Side-chain swaps in a nanobody against 7,8-dihydroneopterin aldolase

The target was 7,8-dihydroneopterin aldolase: MDTMTLNGMKFYGYHGVFAEENKLGQQFWVDLVLRMDLEKAAQSDDLNESINYAELHALTKKIVEGPPCKLIEALAGRIASSLLQTYTGIHELTVRVTKPNPPFDIHFDGVVVELRRKRDEHGQIVPV

The starting nanobody, numbered sequentially rather than by an antibody scheme, was: QVQLQESGGGLVQAGGSLRLSCTTSGFDFDLLSMSWFRQAPGEEREFVGRIFRKGNSTRYADSVKGRFTISRDNAKNTFYLQMNSLKTEDTAVYYCAANDIFSVGDYWGQGTQVTVSS

Backbone model:
């Protein structure tokens, strides 16, 4: 199936289990892979046959900069659910959330959570 | 404080039509997706249909496809379920459930009874 990918969206947010994270904030990276049928848009050059990626960015930004989550798993789930509930054209969505510099004395290159979600035949958001 | 209220239920003969309303308050209506569910006595709650946030796109359960239509009226902060060609198996309590872009779960209405007589 065809894909649209948004790579390396960077936002400042307040997600985390520690009060310092909720007060001071930090950078979060978001990657999206949308599995969708792009044939009509490719033939017609009509944006109405596709999804405006500026809108995808704006909605993702609104979620990441909105009410904080404790866990980046929950943040990723919220992004996945919201996009799948907004755009019927998305068949499957991969959301990758990275916390590149967690505020601990931990010597690794950040934490990445990746979720894959779809709508089932009853419209519920379920794992792939 | 957020609130959903269903109305428009009642008794109708098979083959008839009925329109349900789901009035919302305390939400940013433009950010809502809305689902209709139904529950017959002794049964699990069943998905009926959904209207998505953008483009008024809709999706329906196979059992109601072609007979039921979901719509919205932004001026009244209200969603509708138009039910046509009603069958006795459509008898149930009908619930609206709203989700906005920040929700982890749905907000639910109280339900409205629909009874289809033969």
């Amino acid at each position: 199936m065809d894909t649209m990918t948004l790579n390396g969206m960077k936002f400042y947010g307040y997600h985390g289990v520690f009060a310092e994270e909720n007060k001071l904030g930090q950078q979060f990276w978001v990657d999206l892979v949308l599995r969708m049928d792009l044939e009509k848009a490719a033939q017609s050059d009509d944006l109405n046959e596709s999804i405006n990626y500026a809108e995808l960015h704006a909605l993702t930004k609104k979620i990441v900069e909105g009410p904080p989550c404790k866990l980046i798993e929950a943040l990723a789930g919220r992004i996945a659910s919201s996009l799948l509930q907004t755009y019927t054209g998305i068949h499957e969505l991969t959301v990758r959330v990275t916390k590149p510099n967690p505020p601990f004395d931990i010597h690794f290159d950040g934490v990445v959570v990746e979720l894959r979600r779809k709508r089932d035949e009853h419209g519920q958001i379920v794992p792939v | 404080q957020v609130q959903l209220q269903e109305s428009g239920g009642g008794l109708v003969q098979a083959g008839g039509s009925l329109r349900l309303s789901c009035t919302t308050s305390g939400f940013d209506f433009d950010l809502l997706s809305m689902s209709w569910f139904r529950q017959a006595p002794g049964e699990e709650r069943e998905f009926v249909g959904r209207i998505f946030r953008k483009g008024n796109s809709t999706r329906y359960a196979d059992s109601v496809k072609g007979r039921f239509t979901i719509s919205r009226d932004n001026a009244k902060n209200t969603f509708y379920l138009q039910m046509n060609s009603l069958k006795t198996e459509d008898t149930a309590v009908y619930y609206c459930a709203a989700n906005d872009i920040f929700s982890v779960g749905d907000y639910w209405g109280q339900g409205t009874q629909v009874t289809v007589s033969s």

Every effect on binding described here, like every structure, was computed rather than measured.

The first variant, F102→G in the nanobody's CDR3, ranked lower than the starting design. The phenylalanine ring had rested against target K62 and P67, and with glycine the nanobody could not be placed reliably on the target. Glycine removes the ring and loosens the backbone, and either effect could have contributed. The starting sequence remained the working design.

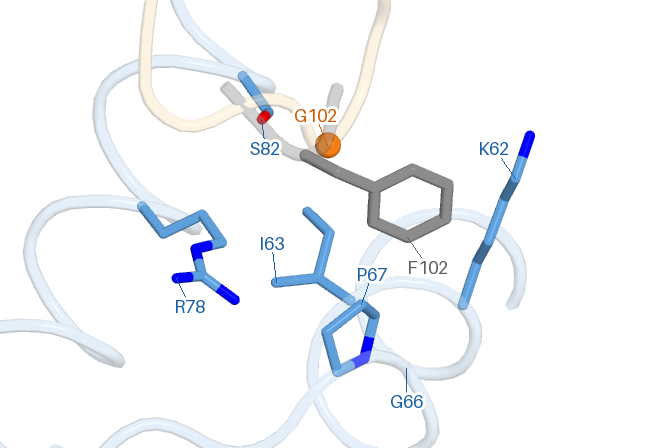
The F102→G swap, with the old side chain in gray, the new residue in orange and target residues, including K62 and P67, in blue. Only one of the repeated predictions is pictured each time, with dashes for its possible hydrogen bonds; the text counts only contacts that most of the models share.

In CDR2, K54→M was predicted to weaken binding. The lysine had formed a salt bridge with target E55 while lying against target Y87. Methionine has a similar reach but no charge, so the missing ion pair is a likely cause, although the new complex was too uncertain to inspect.

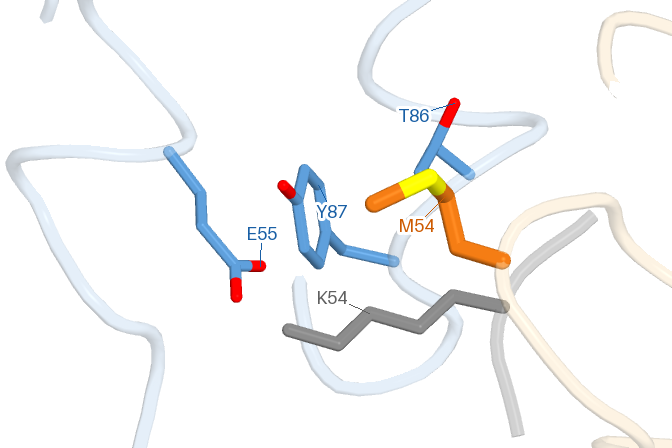
K54→M beside target E55, T86 and Y87.

Swapping S57→D, also in CDR2, left the ranking essentially unchanged. Serine only grazed target T88, and aspartate did the same. The added charge seemed to have little to engage in this model, and the working design kept its serine.

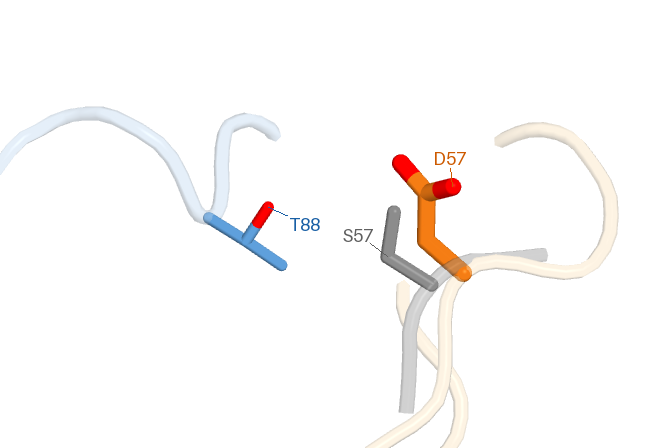
S57→D beside target T88.

The F102→D variant underperformed in silico. It gave no dependable model of the complex, even though an acid might have been expected to pair with target K62. Together with the glycine result, this suggested that the patch around target K62 and P67 favored a large nonpolar partner at this position.

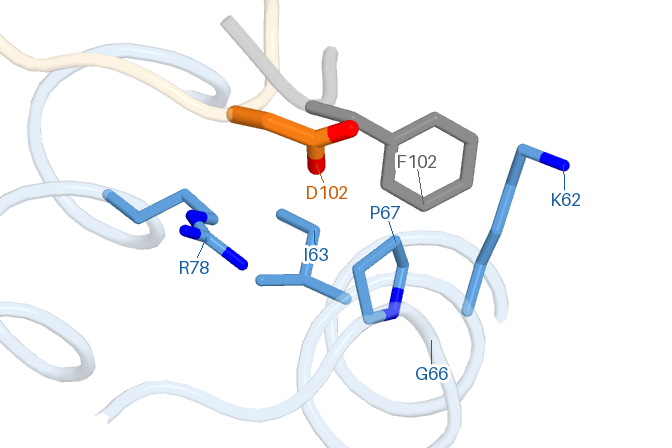
F102→D with target K62, I63, G66, P67 and R78.

With V104→E in CDR3, the modelled interaction got weaker. Valine had made only glancing contact with target R78. Glutamate could in principle pair with that arginine, but no convincing binding arrangement emerged. The longer, charged side chain may have been hard to accommodate against the target helix.

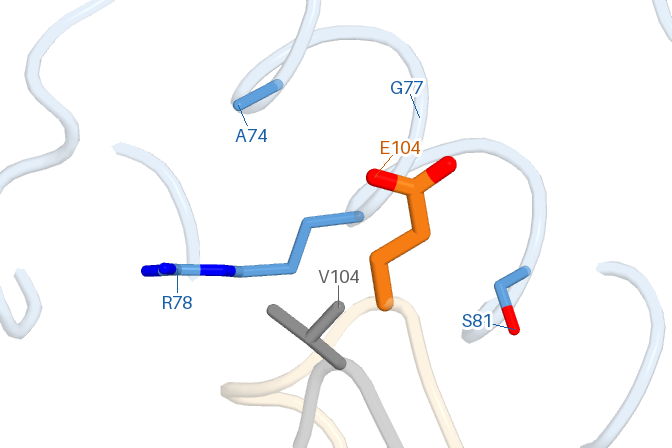
V104→E with target A74, G77, R78 and S81.

S57→N came out about level with the working design. Asparagine sat more closely against target T88 than serine had, and nanobody V104 settled against target R78, but nanobody R50 also came near the similarly charged target R119. These changes may have offset one another, and the swap was not kept.

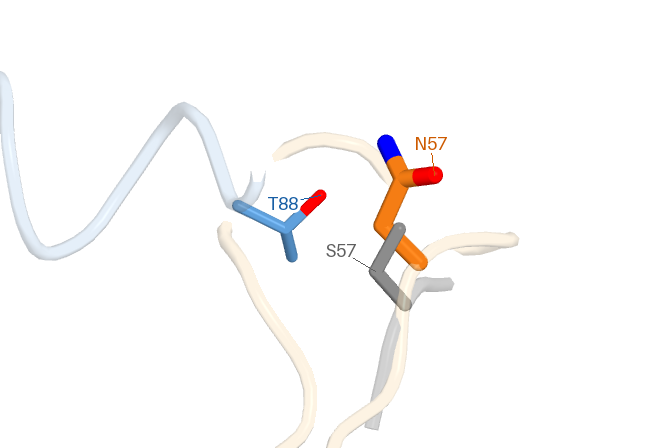
S57→N beside target T88.

The CDR2 swap F52→P was computed to be unfavorable. The aromatic ring had lain across target Q85, T88 and R119, whereas the proline variant had no well-defined position on the target. Proline cannot cover the same surface and also restricts the backbone, so it may have cost both contact area and loop shape.

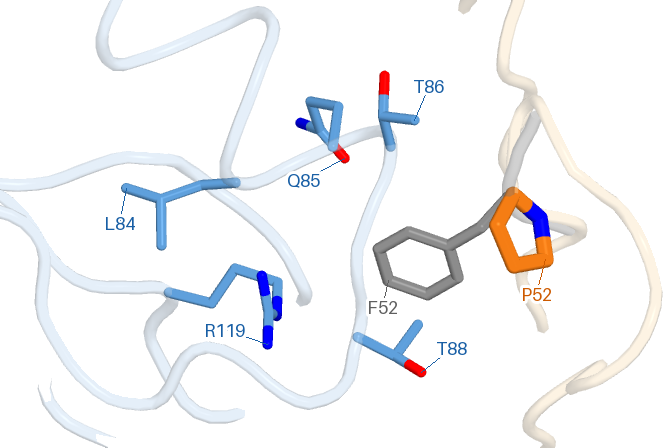
F52→P among target residues including Q85, T88 and R119.

Next door, R53→Y ranked lower. Arginine had hydrogen-bonded to the backbone of target S82 and to target T86, which it also leaned against. The tyrosine complex could not be modelled with confidence. A rigid ring with a single hydroxyl probably could not reproduce the bonds made by arginine's flexible, donor-rich side chain.

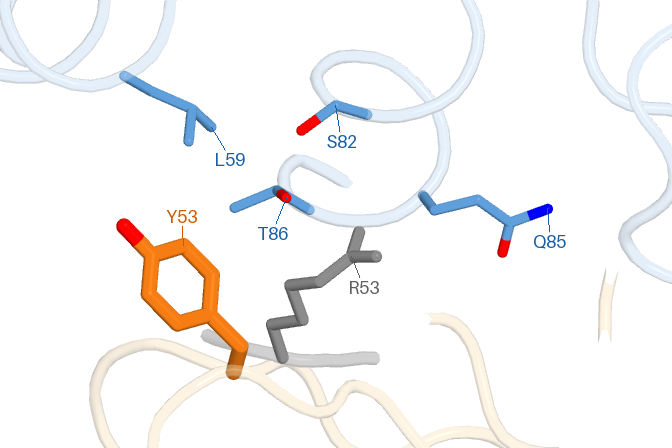
R53→Y with target L59, S82, Q85 and T86.

In CDR1, L31→W underperformed the working design in silico. Leucine had only brushed target K62, and tryptophan left the nanobody's placement uncertain. A light contact does not necessarily mean there is room to fill, and the bulky ring may have crowded this spot or disturbed the loop.

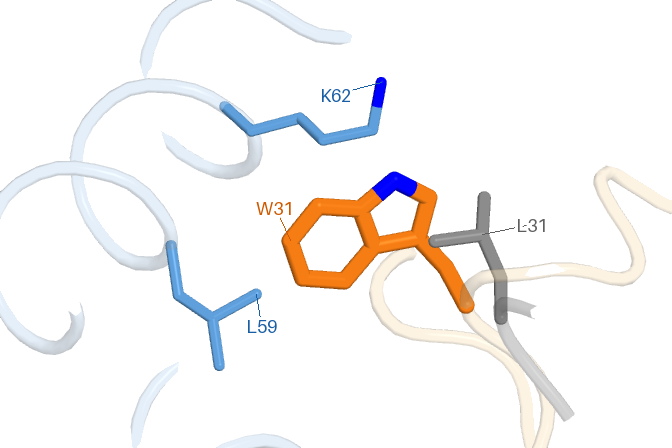
L31→W near target L59 and K62.

At the same position, L31→D was predicted to strengthen binding. Aspartate replaced leucine's marginal contact with a salt bridge to target K62, suggesting that this spot favored a complementary charge over hydrophobic bulk. Elsewhere, nanobody R53 gained a backbone-to-backbone hydrogen bond with target Q85, and nanobody F102 and V104 came to rest against target I63 and R78, respectively. This variant became the working design.

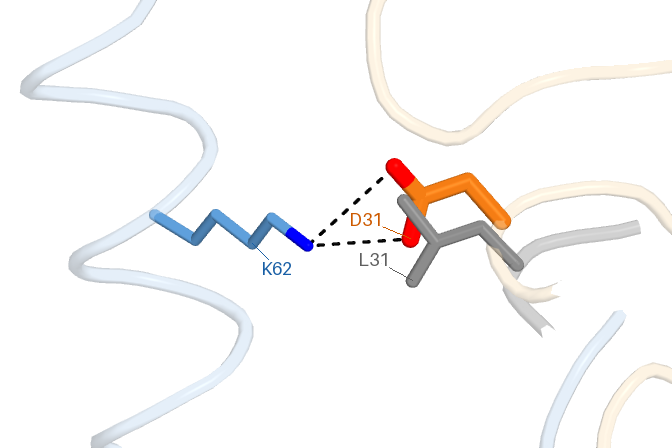
L31→D beside target K62.

On that background, S103→T in CDR3 made no appreciable difference to the ranking. Serine and threonine both just skimmed target R78 and S81, so the extra methyl group apparently found nothing useful to do. Serine stayed.

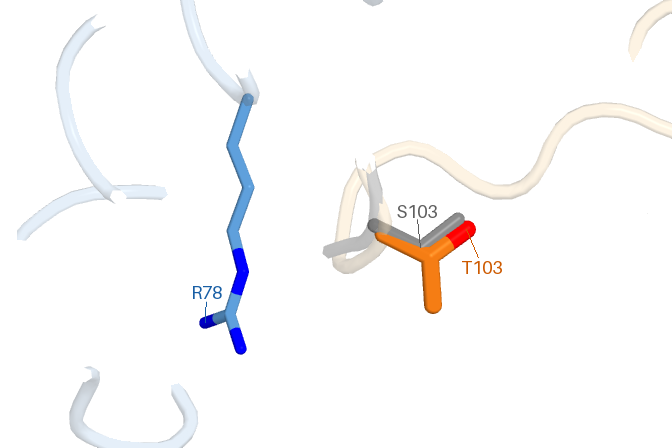
S103→T beside target R78.

S103→Q was computed to be roughly neutral. Despite its length, glutamine remained at the fringe of target R78 and S81. Nanobody F102 lost its contact with target I63, and nanobody R50 approached the positive charge of target R119, with no clear net cost. This swap was also left behind.

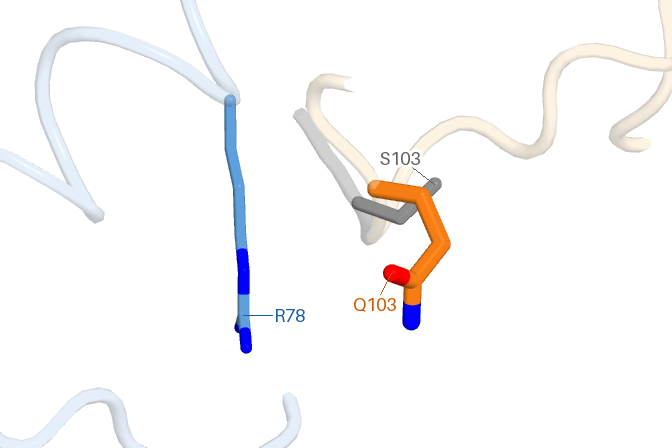
S103→Q beside target R78.

The V104→T variant outperformed the working design in silico. Threonine, which is nearly the same shape as valine, sat against target G77 and R78 just as valine had. Meanwhile, nanobody R50 moved its hydrogen bond from the backbone of target G123 to that of H122, and nanobody N99 lost contact with target Q85. These contacts did not clearly explain the gain, though a small polar group may suit this part of the helix. The working design now carried L31→D/V104→T.

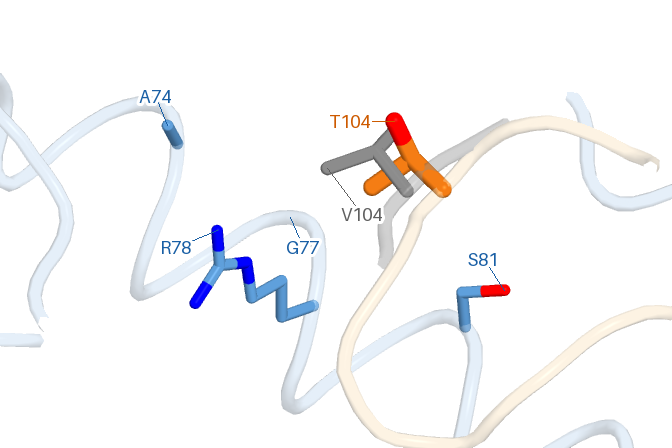
V104→T with target A74, G77, R78 and S81.

The modelled interaction weakened with F102→Y. Tyrosine kept phenylalanine's contacts with target K62, I63 and P67, as well as the hydrogen bond from its own backbone to target R78. The differences lay elsewhere. Nanobody I101 lost its backbone hydrogen bond to target S82, and nanobody K54 lost contact with target T86. Nanobody R50 switched back to target G123, while nanobody F47 and N99 picked up contacts with target G123 and Q85, respectively. These mixed changes offered no clear cause, but the added hydroxyl may have fitted poorly in a largely nonpolar patch. Phenylalanine was retained.

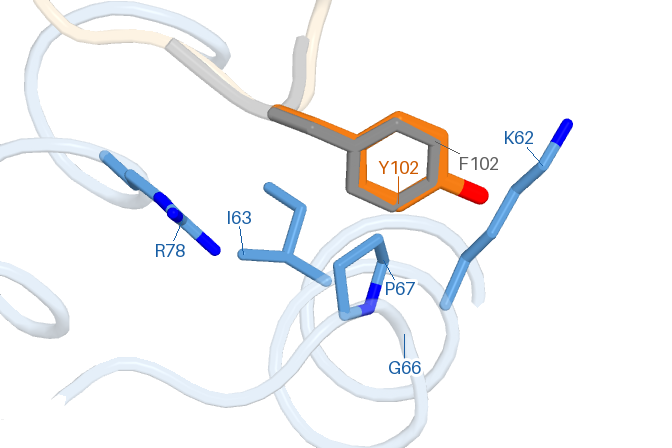
F102→Y with target K62, I63, G66, P67 and R78.

S57→D, now made on the L31→D/V104→T background, ranked higher. Where serine had scarcely reached target T88, aspartate lay against it and formed a hydrogen bond. Nanobody N99 also regained contact with target Q85 and hydrogen-bonded to it. The same swap had been neutral in the starting design, so its value appeared to depend on context, perhaps because the intervening swaps had slightly changed how the nanobody sat. It was carried forward.

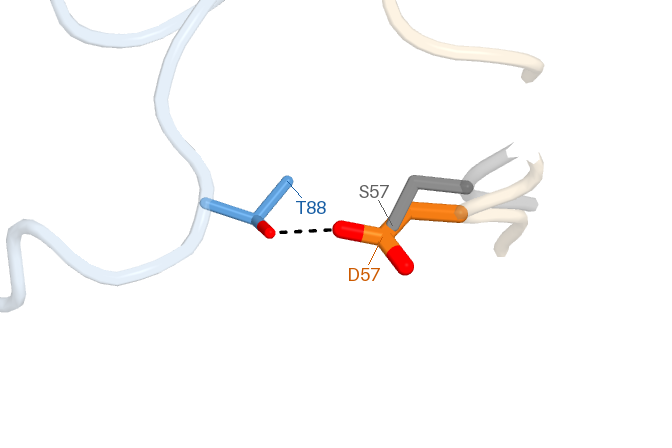
S57→D shown with target T88.

The best design of the series was L31→D/S57→D/V104→T, which ranked far higher than the start and had a predicted interface of moderate confidence. Its sequence was: QVQLQESGGGLVQAGGSLRLSCTTSGFDFDDLSMSWFRQAPGEEREFVGRIFRKGNDTRYADSVKGRFTISRDNAKNTFYLQMNSLKTEDTAVYYCAANDIFSTGDYWGQGTQVTVSS

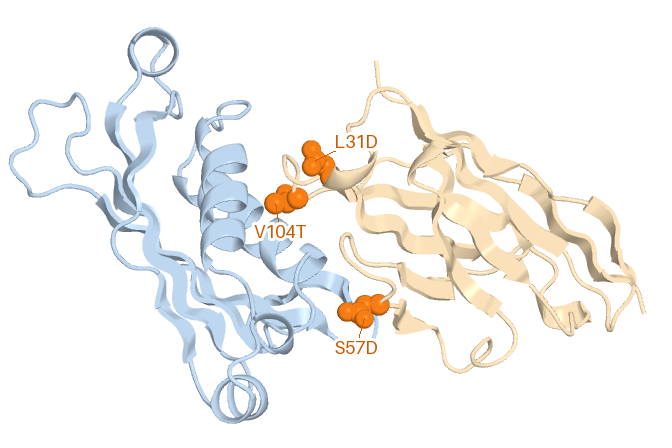
The whole final complex, with the target in pale blue, the nanobody in pale orange and the side chains of L31→D/S57→D/V104→T as orange spheres.

Overall, the predictions favored a binder that covered the target patch formed by L59, K62, I63 and P67 with nonpolar side chains and placed complementary charges around it. Nanobody I101 and F102 provided the cover, and phenylalanine ranked above glycine, aspartate and even tyrosine at 102. Nanobody D28 and D31 paired with target K62, while nanobody K54 paired with target E55. The same target lysine could therefore accept a ring from one binder position and an acid from another.

Around target Q85, T86 and T88, the models favored an aromatic ring at nanobody position 52, arginine at 53 and, once the other two swaps were present, aspartate at 57. Nanobody S33 and N99 added hydrogen bonds to target Q85, and nanobody F47 and R50 met the target stretch from H122 to Q124, although these positions, like 28 and 101, were never varied. Against target G77 and R78, a compact, uncharged threonine did best at nanobody position 104, while position 103 tolerated both polar alternatives tried.

The predictions argued against removing the nanobody's K54 charge, or introducing proline at 52, tyrosine at 53 or tryptophan at 31. They also argued against adding an acid simply because a basic target residue was nearby: that was computed to be favorable at nanobody position 31, but unfavorable at 102 and 104.